Engineer: The target is a universal stress protein from Latilactobacillus, with this sequence: MADNYQRILVGLDGSTIAQQAFEEAVAVAKRNRAALFIASIVPDNEYASVAVGASMQMIDAETAEAEKRVHEATRYAEEHGVTKVVPIVRVADPRRALAETLPVDYHIDLIMLGITGKGVIQRLLVGSVAQYVSRHATTNVMLVKQRTLQEPVATEEK

The starting design is a 91-residue minibinder: MSELEFRKTFLRQFIEHFIEVVEKLLKDPLYARPEHKRQFYGFKAEFQDLLKQVKEAKNLEELEKVRQAYIRAKERFLRQADENAEEILSQ

Co-folded model of the target and the binder:
């Protein structure tokens, strides 16, 4: 239980599990009266110095989606009683940004992430971002698991 | 957070990203030519001035003018970076 955390960072990538981690982070931040830092990292794909222009349109589209996602998440957190919310959209390597750069820049004392990213198959694995952050962050990390961890289950429509 | 605050926050973060990109190119030995250095320092200064303009914008109308100037500067920078890379790769 994250009872003493005051500066909580949560990562959003558009996946269902990231949304679950975010909603849990909102609950923790409300309970602790903590600041919630909501980050969506647009992968920069480490483009070579000779390909900088080639990725312009894809980065712009991904950035627009990240802005929308973080804006909606900020409104959700405010509506659910979190009084200090800091929206973050960065073009960077998500692993280093979430494990190292953002926690240092914002003095984060808890990092919350979904255990995987997008995709059904990934619920059986620890995602590369979650794995990197768990190994390299000097800040406490909480990984949020999908509720049905014992059996693969197809999602049913309501 | 106000709409002005959201838009300032995101635009600042994007301009900062391109300053970092320019700084990476300035350190890259491939771009050792003085002409390339001059061009990239010029873009860095332009992005730094845009950061100042973001800070100084007092309403959404002013900020939109800064955003449009940022888009134009970014497009010129990316085109110049591609031209410089083409020069190097065609040697």
């Amino acid at each position: 239980m994250a009872d003493n955390y005051q500066r909580i960072l949560v990562g959003l990538d558009g996946s269902t599990i990231a949304q679950q981690a975010f909603e849990e982070a909102v609950a923790v931040a409300k309970r602790n009266r903590a600041a919630l830092f909501i980050a969506s990292i647009v992968p920069d794909n480490e483009y070579a110095s000779v390909a900088v222009g080639a990725s312009m349109q894809m980065i712009d589209a991904e950035t627009a989606e990240a802005e929308k996602r973080v804006h909606e998440a900020t409104r959700y957190a405010e509506e659910h009683g979190v009084t200090k919310v800091v929206p973050i959209v960065r073009v960077a390597d998500p692993r280093r940004a979430l494990a190292e750069t953002l926690p240092v820049d914002y003095h984060i004392d808890l990092i919350m992430l979904g255990i995987t990213g997008k995709g059904v198959i990934q619920r059986l694995l620890v995602g590369s971002v979650a794995q990197y952050v768990s190994r390299h962050a000097t800040t406490n990390v909480m990984l949020v698991k999908q509720r049905t961890l014992q059996e693969p289950v197809a999602t049913e429509e309501k | 957070m106000s709409e002005l605050e959201f838009r300032k926050t995101f635009l600042r973060q994007f301009i900062e990203h391109f300053i970092e990109v320019v700084e990476k190119l300035l350190k890259d030995p491939l771009y050792a030519r003085p002409e390339h250095k001059r061009q990239f320092y010029g873009f860095k200064a332009e992005f730094q001035d845009l950061l100042k303009q973001v800070k100084e914008a007092k309403n959404l109308e002013e900020l939109e003018k800064v955003r449009q100037a940022y888009i134009r500067a970014k497009e010129r920078f990316l085109r110049q970076a591609d031209e410089n890379a083409e020069e190097i790769l065609s040697q």

How does it sit on the target?

Analyst: It has no reliable placement, so its contacts cannot be assigned. All structures and binding effects discussed here are computed predictions, not measurements. Each variant is made from the best design so far, the incumbent, and ranked against it.

Engineer: What does H17M do, in the binder's first helix?

Analyst: His17 has no definite partner, and replacing it is predicted to be damaging. The binder's position stays uncertain with methionine, so the start remains the incumbent.

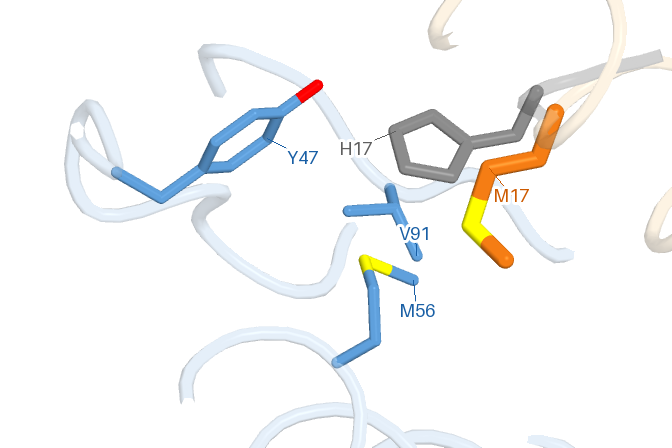
H17M is shown with the old side chain in gray, the new one in orange, and target Tyr47, Met56 and Val91 in blue. Only one of the repeated predictions is pictured each time, with dashes for its possible hydrogen bonds; the description keeps to bonds found in a majority of the models.

Engineer: And M1Y, in the loop at the binder's N-terminus?

Analyst: Trading flexible methionine for an aromatic ring gives a predicted loss. There is no dependable interface to explain it, and Met1 stays.

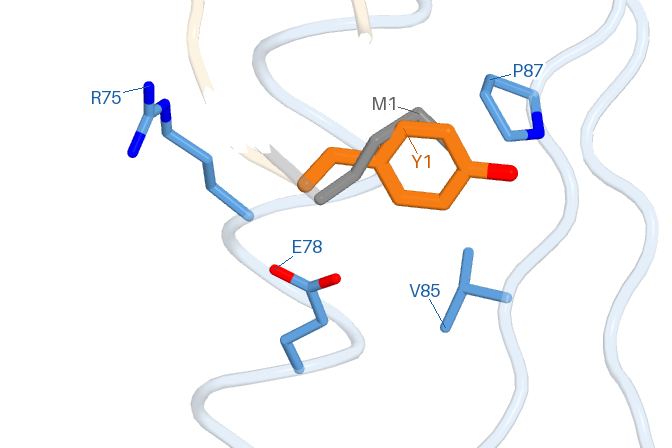
M1Y is shown with target Arg75, Glu78, Val85 and Pro87.

Engineer: L25S puts a small polar residue in the first helix. How does it fare?

Analyst: It is predicted to be damaging and is dropped. Serine generally suits helices less than leucine does, but with the placement unresolved, that is only a possible reason.

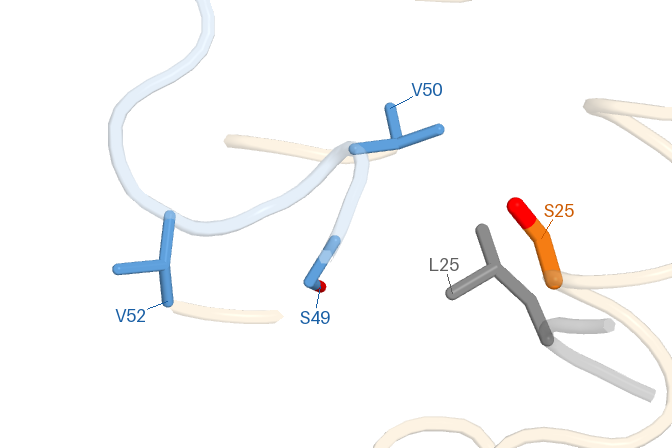
L25S is shown with target Ser49, Val50 and Val52.

Engineer: What about M1H at the terminus together with F6Q in the first helix?

Analyst: The pair brings a predicted loss, and neither is kept. The binder still lacks a settled position, and the two effects cannot be separated.

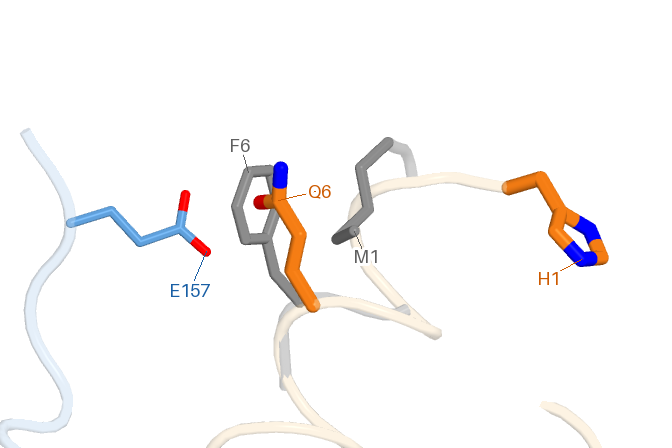
The F6Q and M1H variant is shown with target Glu157, the old binder laid onto the new pose.

Engineer: D28N removes a negative charge from a binder loop. Does that matter?

Analyst: Although the shape hardly changes, the mutation is predicted to be damaging. No trustworthy contacts show why, and Asp28 remains.

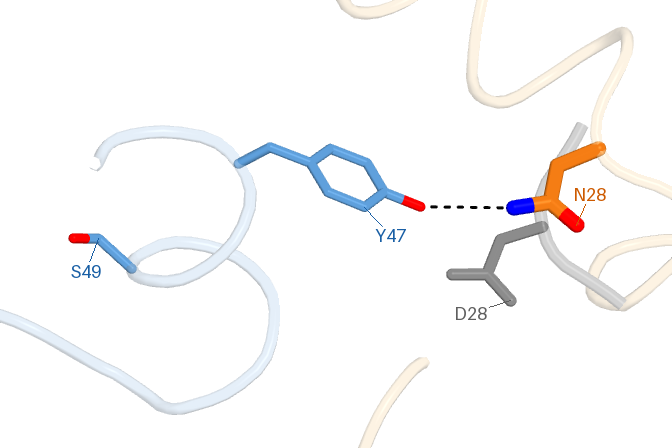
D28N is shown with target Tyr47 and Ser49.

Engineer: How about L89S, in the binder's third helix?

Analyst: Exchanging this hydrophobic side chain for a short polar one is a predicted loss. The docking stays too uncertain to supply a cause, and leucine is retained.

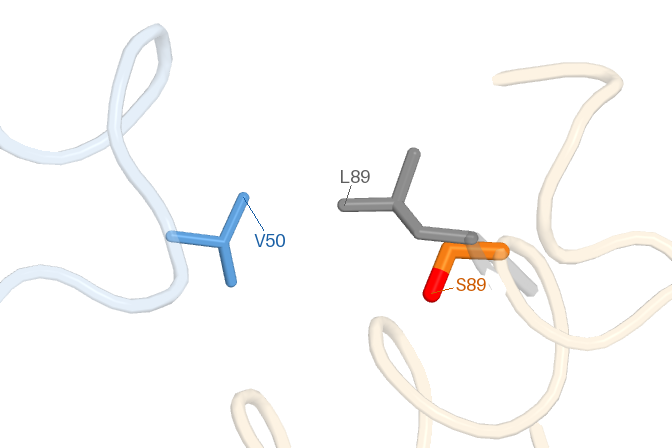
L89S is shown with target Val50.

Engineer: T9K adds a positive charge to the first helix. What follows?

Analyst: A predicted loss follows, with no firm binding mode to interpret. Thr9 stays.

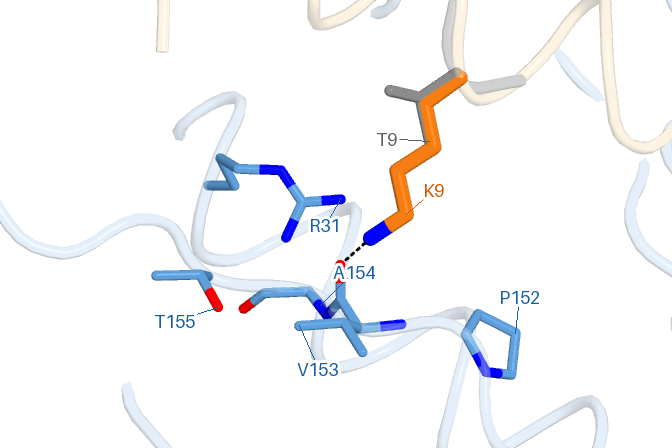
T9K is shown with target Arg31, Pro152, Val153, Ala154 and Thr155, the old binder laid onto the new pose.

Engineer: And F10W with L25Y, enlarging two side chains in that helix?

Analyst: Together they are predicted to be damaging. The placement is still unclear, and neither can be blamed individually. The start remains the incumbent.

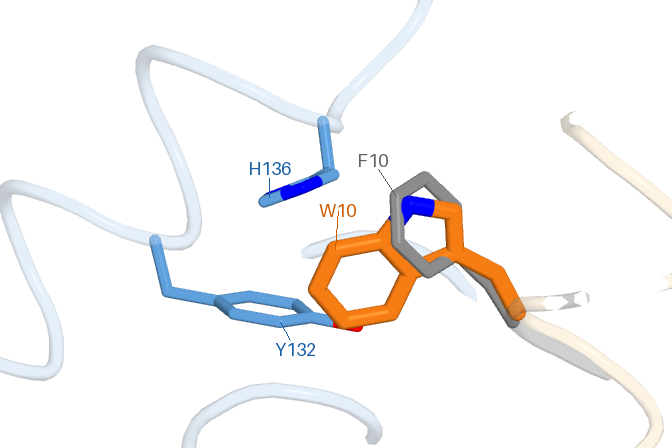
F10W is shown with target Tyr132 and His136, the old binder laid onto the new pose.

Engineer: What does F14R do, also in the first helix?

Analyst: Phe14 has no assignable contacts. Replacing it gives a large predicted gain, and the binder now takes a well-defined position. Arg14 rests against target Thr63 and forms a salt bridge with target Glu67, both in a helix. The likely reason is that arginine offers a charge partner that phenylalanine cannot, helping to fix the binder's orientation. This variant becomes the incumbent.

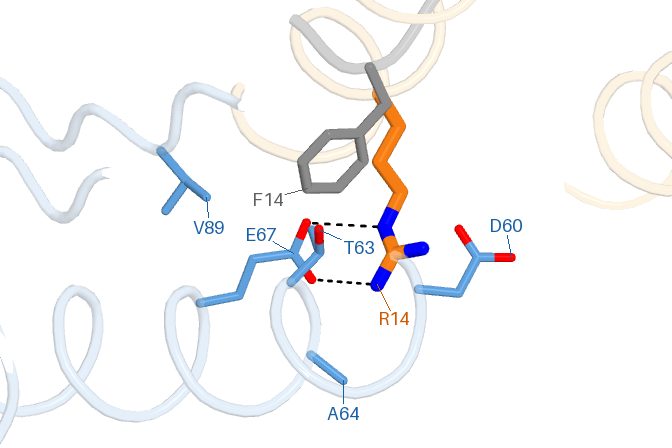
F14R is shown with target Asp60, Thr63, Ala64, Glu67 and Val89.

Engineer: One helical turn along, what about F18W?

Analyst: Phe18 lies against target Met56. Tryptophan is predicted to be damaging and is not kept. It still meets Met56, but binder Lys24 loses its hydrogen bond to the backbone of target Tyr47, while binder Leu25 and Tyr31 lose their packing with target Val52 and Ser49, respectively. The bulkier ring may nudge that end of the binder out of place.

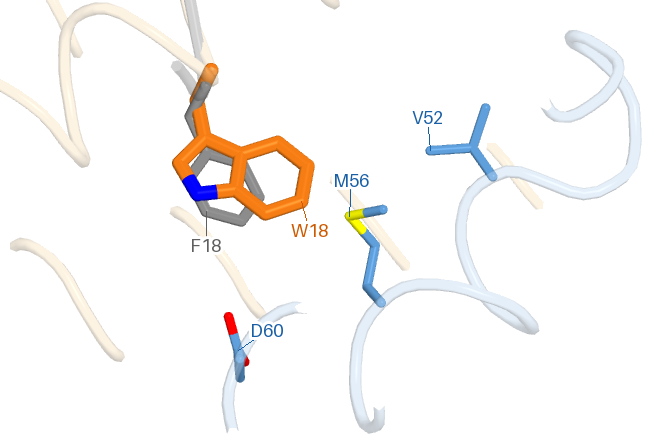
F18W is shown with target Val52, Met56 and Asp60.

Engineer: How does R14M compare with the incumbent?

Analyst: Arg14 touches target Thr63 and pairs with Glu67. Methionine brings a large predicted loss. It keeps Thr63 and reaches target Val89 and Val91, but the salt bridge is gone. Elsewhere, binder His17 gains a hydrogen bond to target Tyr47, binder Leu78 meets target Val52 and Gly53, and binder Leu25 leaves Val52. Since both methionine and phenylalanine rank far below arginine, charge pairing appears to matter more here than hydrophobic contact. Arg14 stays.

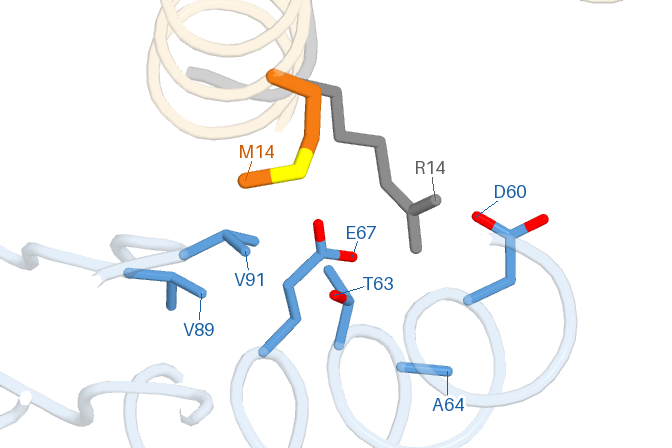
R14M is shown with target Asp60, Thr63, Ala64, Glu67, Val89 and Val91.

Engineer: What happens with Q13W and K24R, both in the first helix?

Analyst: Gln13 hydrogen-bonds to the backbone of Pro87 and Val89 in a target strand and touches Ile88 between them. Lys24 bonds to the backbone of target Tyr47. The pair is predicted to be damaging, so the incumbent stands.

Trp13 lies along target Pro87 through Arg90 without those hydrogen bonds. Arg24 keeps the backbone bond and adds packing and another hydrogen bond with Tyr47, while binder Glu3 gains a bond to target His71. Covering the strand's backbone without satisfying its polar groups may outweigh these additions, though neither mutation is tested alone.

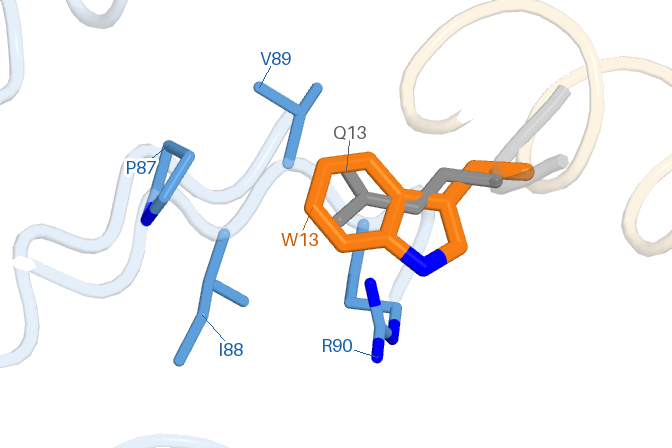
Q13W is shown with target Pro87, Ile88, Val89 and Arg90.

Engineer: And F18Y in the first helix with Y31F in the following loop?

Analyst: Phe18 contacts target Met56, while Tyr31 leans on target Ser49 and hydrogen-bonds to its backbone. The combination is predicted to be advantageous, and both mutations enter the incumbent.

Tyr18 keeps Met56 and adds packing and a hydrogen bond with target Asp60. Phe31 only grazes Ser49. Binder Lys24 settles against target Tyr47, and binder Leu25 loses target Val52. Tyrosine plausibly suits position 18 because it offers Asp60 a hydroxyl without tryptophan's bulk, but the credit belongs to the pair.

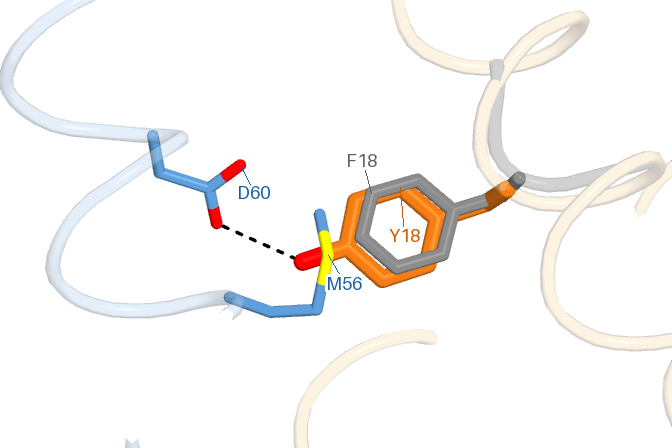
F18Y is shown with target Met56 and Asp60.

Engineer: What does L89V do in the third helix?

Analyst: Leu89 sits against Val50 in a target loop. Valine is predicted to be tolerated, ranking about level with the incumbent. The shorter side chain scarcely reaches Val50, suggesting that close packing there is not essential. Leu89 is retained.

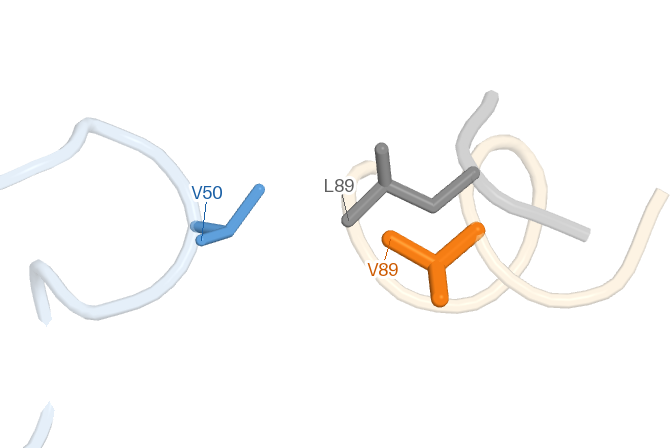
L89V is shown with target Val50.

Engineer: How about F10Y with Y18R, in the first helix?

Analyst: Phe10 nestles among target Glu67, Val70, His71, Pro87 and Val89, and Tyr18 engages target Met56 and Asp60. The result is a large predicted loss, and neither mutation is kept. The binder no longer has a reliable placement, so new contacts cannot be read. A hydroxyl may fit poorly in Phe10's partly hydrophobic pocket, or arginine may fail to replace the ring at 18. Either or both could be responsible.

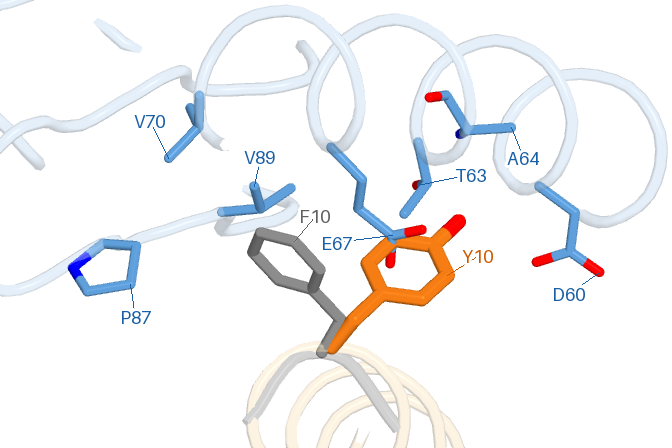
F10Y is shown with target Asp60, Thr63, Ala64, Glu67, Val70, Pro87 and Val89, the variant laid onto the earlier design's pose.

Engineer: Which design ranks best overall?

Analyst: The one carrying F14R, F18Y and Y31F, with a large predicted gain over the start and a confidently modelled interface. Its sequence is: MSELEFRKTFLRQRIEHYIEVVEKLLKDPLFARPEHKRQFYGFKAEFQDLLKQVKEAKNLEELEKVRQAYIRAKERFLRQADENAEEILSQ

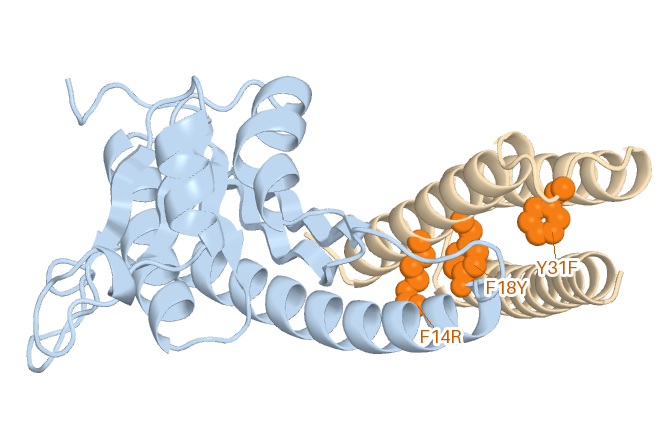
The whole final complex is shown with the target in pale blue, the binder in pale orange, and side chains that differ from the start as orange spheres.

Engineer: So what does this target want from a binder?

Analyst: The predictions favor a first helix that spans the target's helix and neighboring strand, matching polar groups as well as hydrophobic surface. The clearest preference is arginine at binder position 14, opposite target Glu67. Paired mutations give less direct support for phenylalanine at 10 between helix and strand, glutamine at 13 to bond with the strand's backbone, and tyrosine at 18 to meet target Met56 and Asp60.

Around that core, binder Phe6 lies against target His71, Thr74, Arg75 and Pro87, and binder His17, Val21 and Leu78 surround target Met56. Binder Glu3 and Lys74 form salt bridges with target Arg75 and Asp60, respectively, though no variant tests them. At binder position 89, either leucine or valine appears to serve.

The predictions disfavor phenylalanine or methionine at 14, tryptophan at 18, and the combinations Q13W with K24R and F10Y with Y18R. Above all, they favor keeping the salt bridge to target Glu67, and probably the hydrogen bonds to the strand, over trading them for more hydrophobic contact.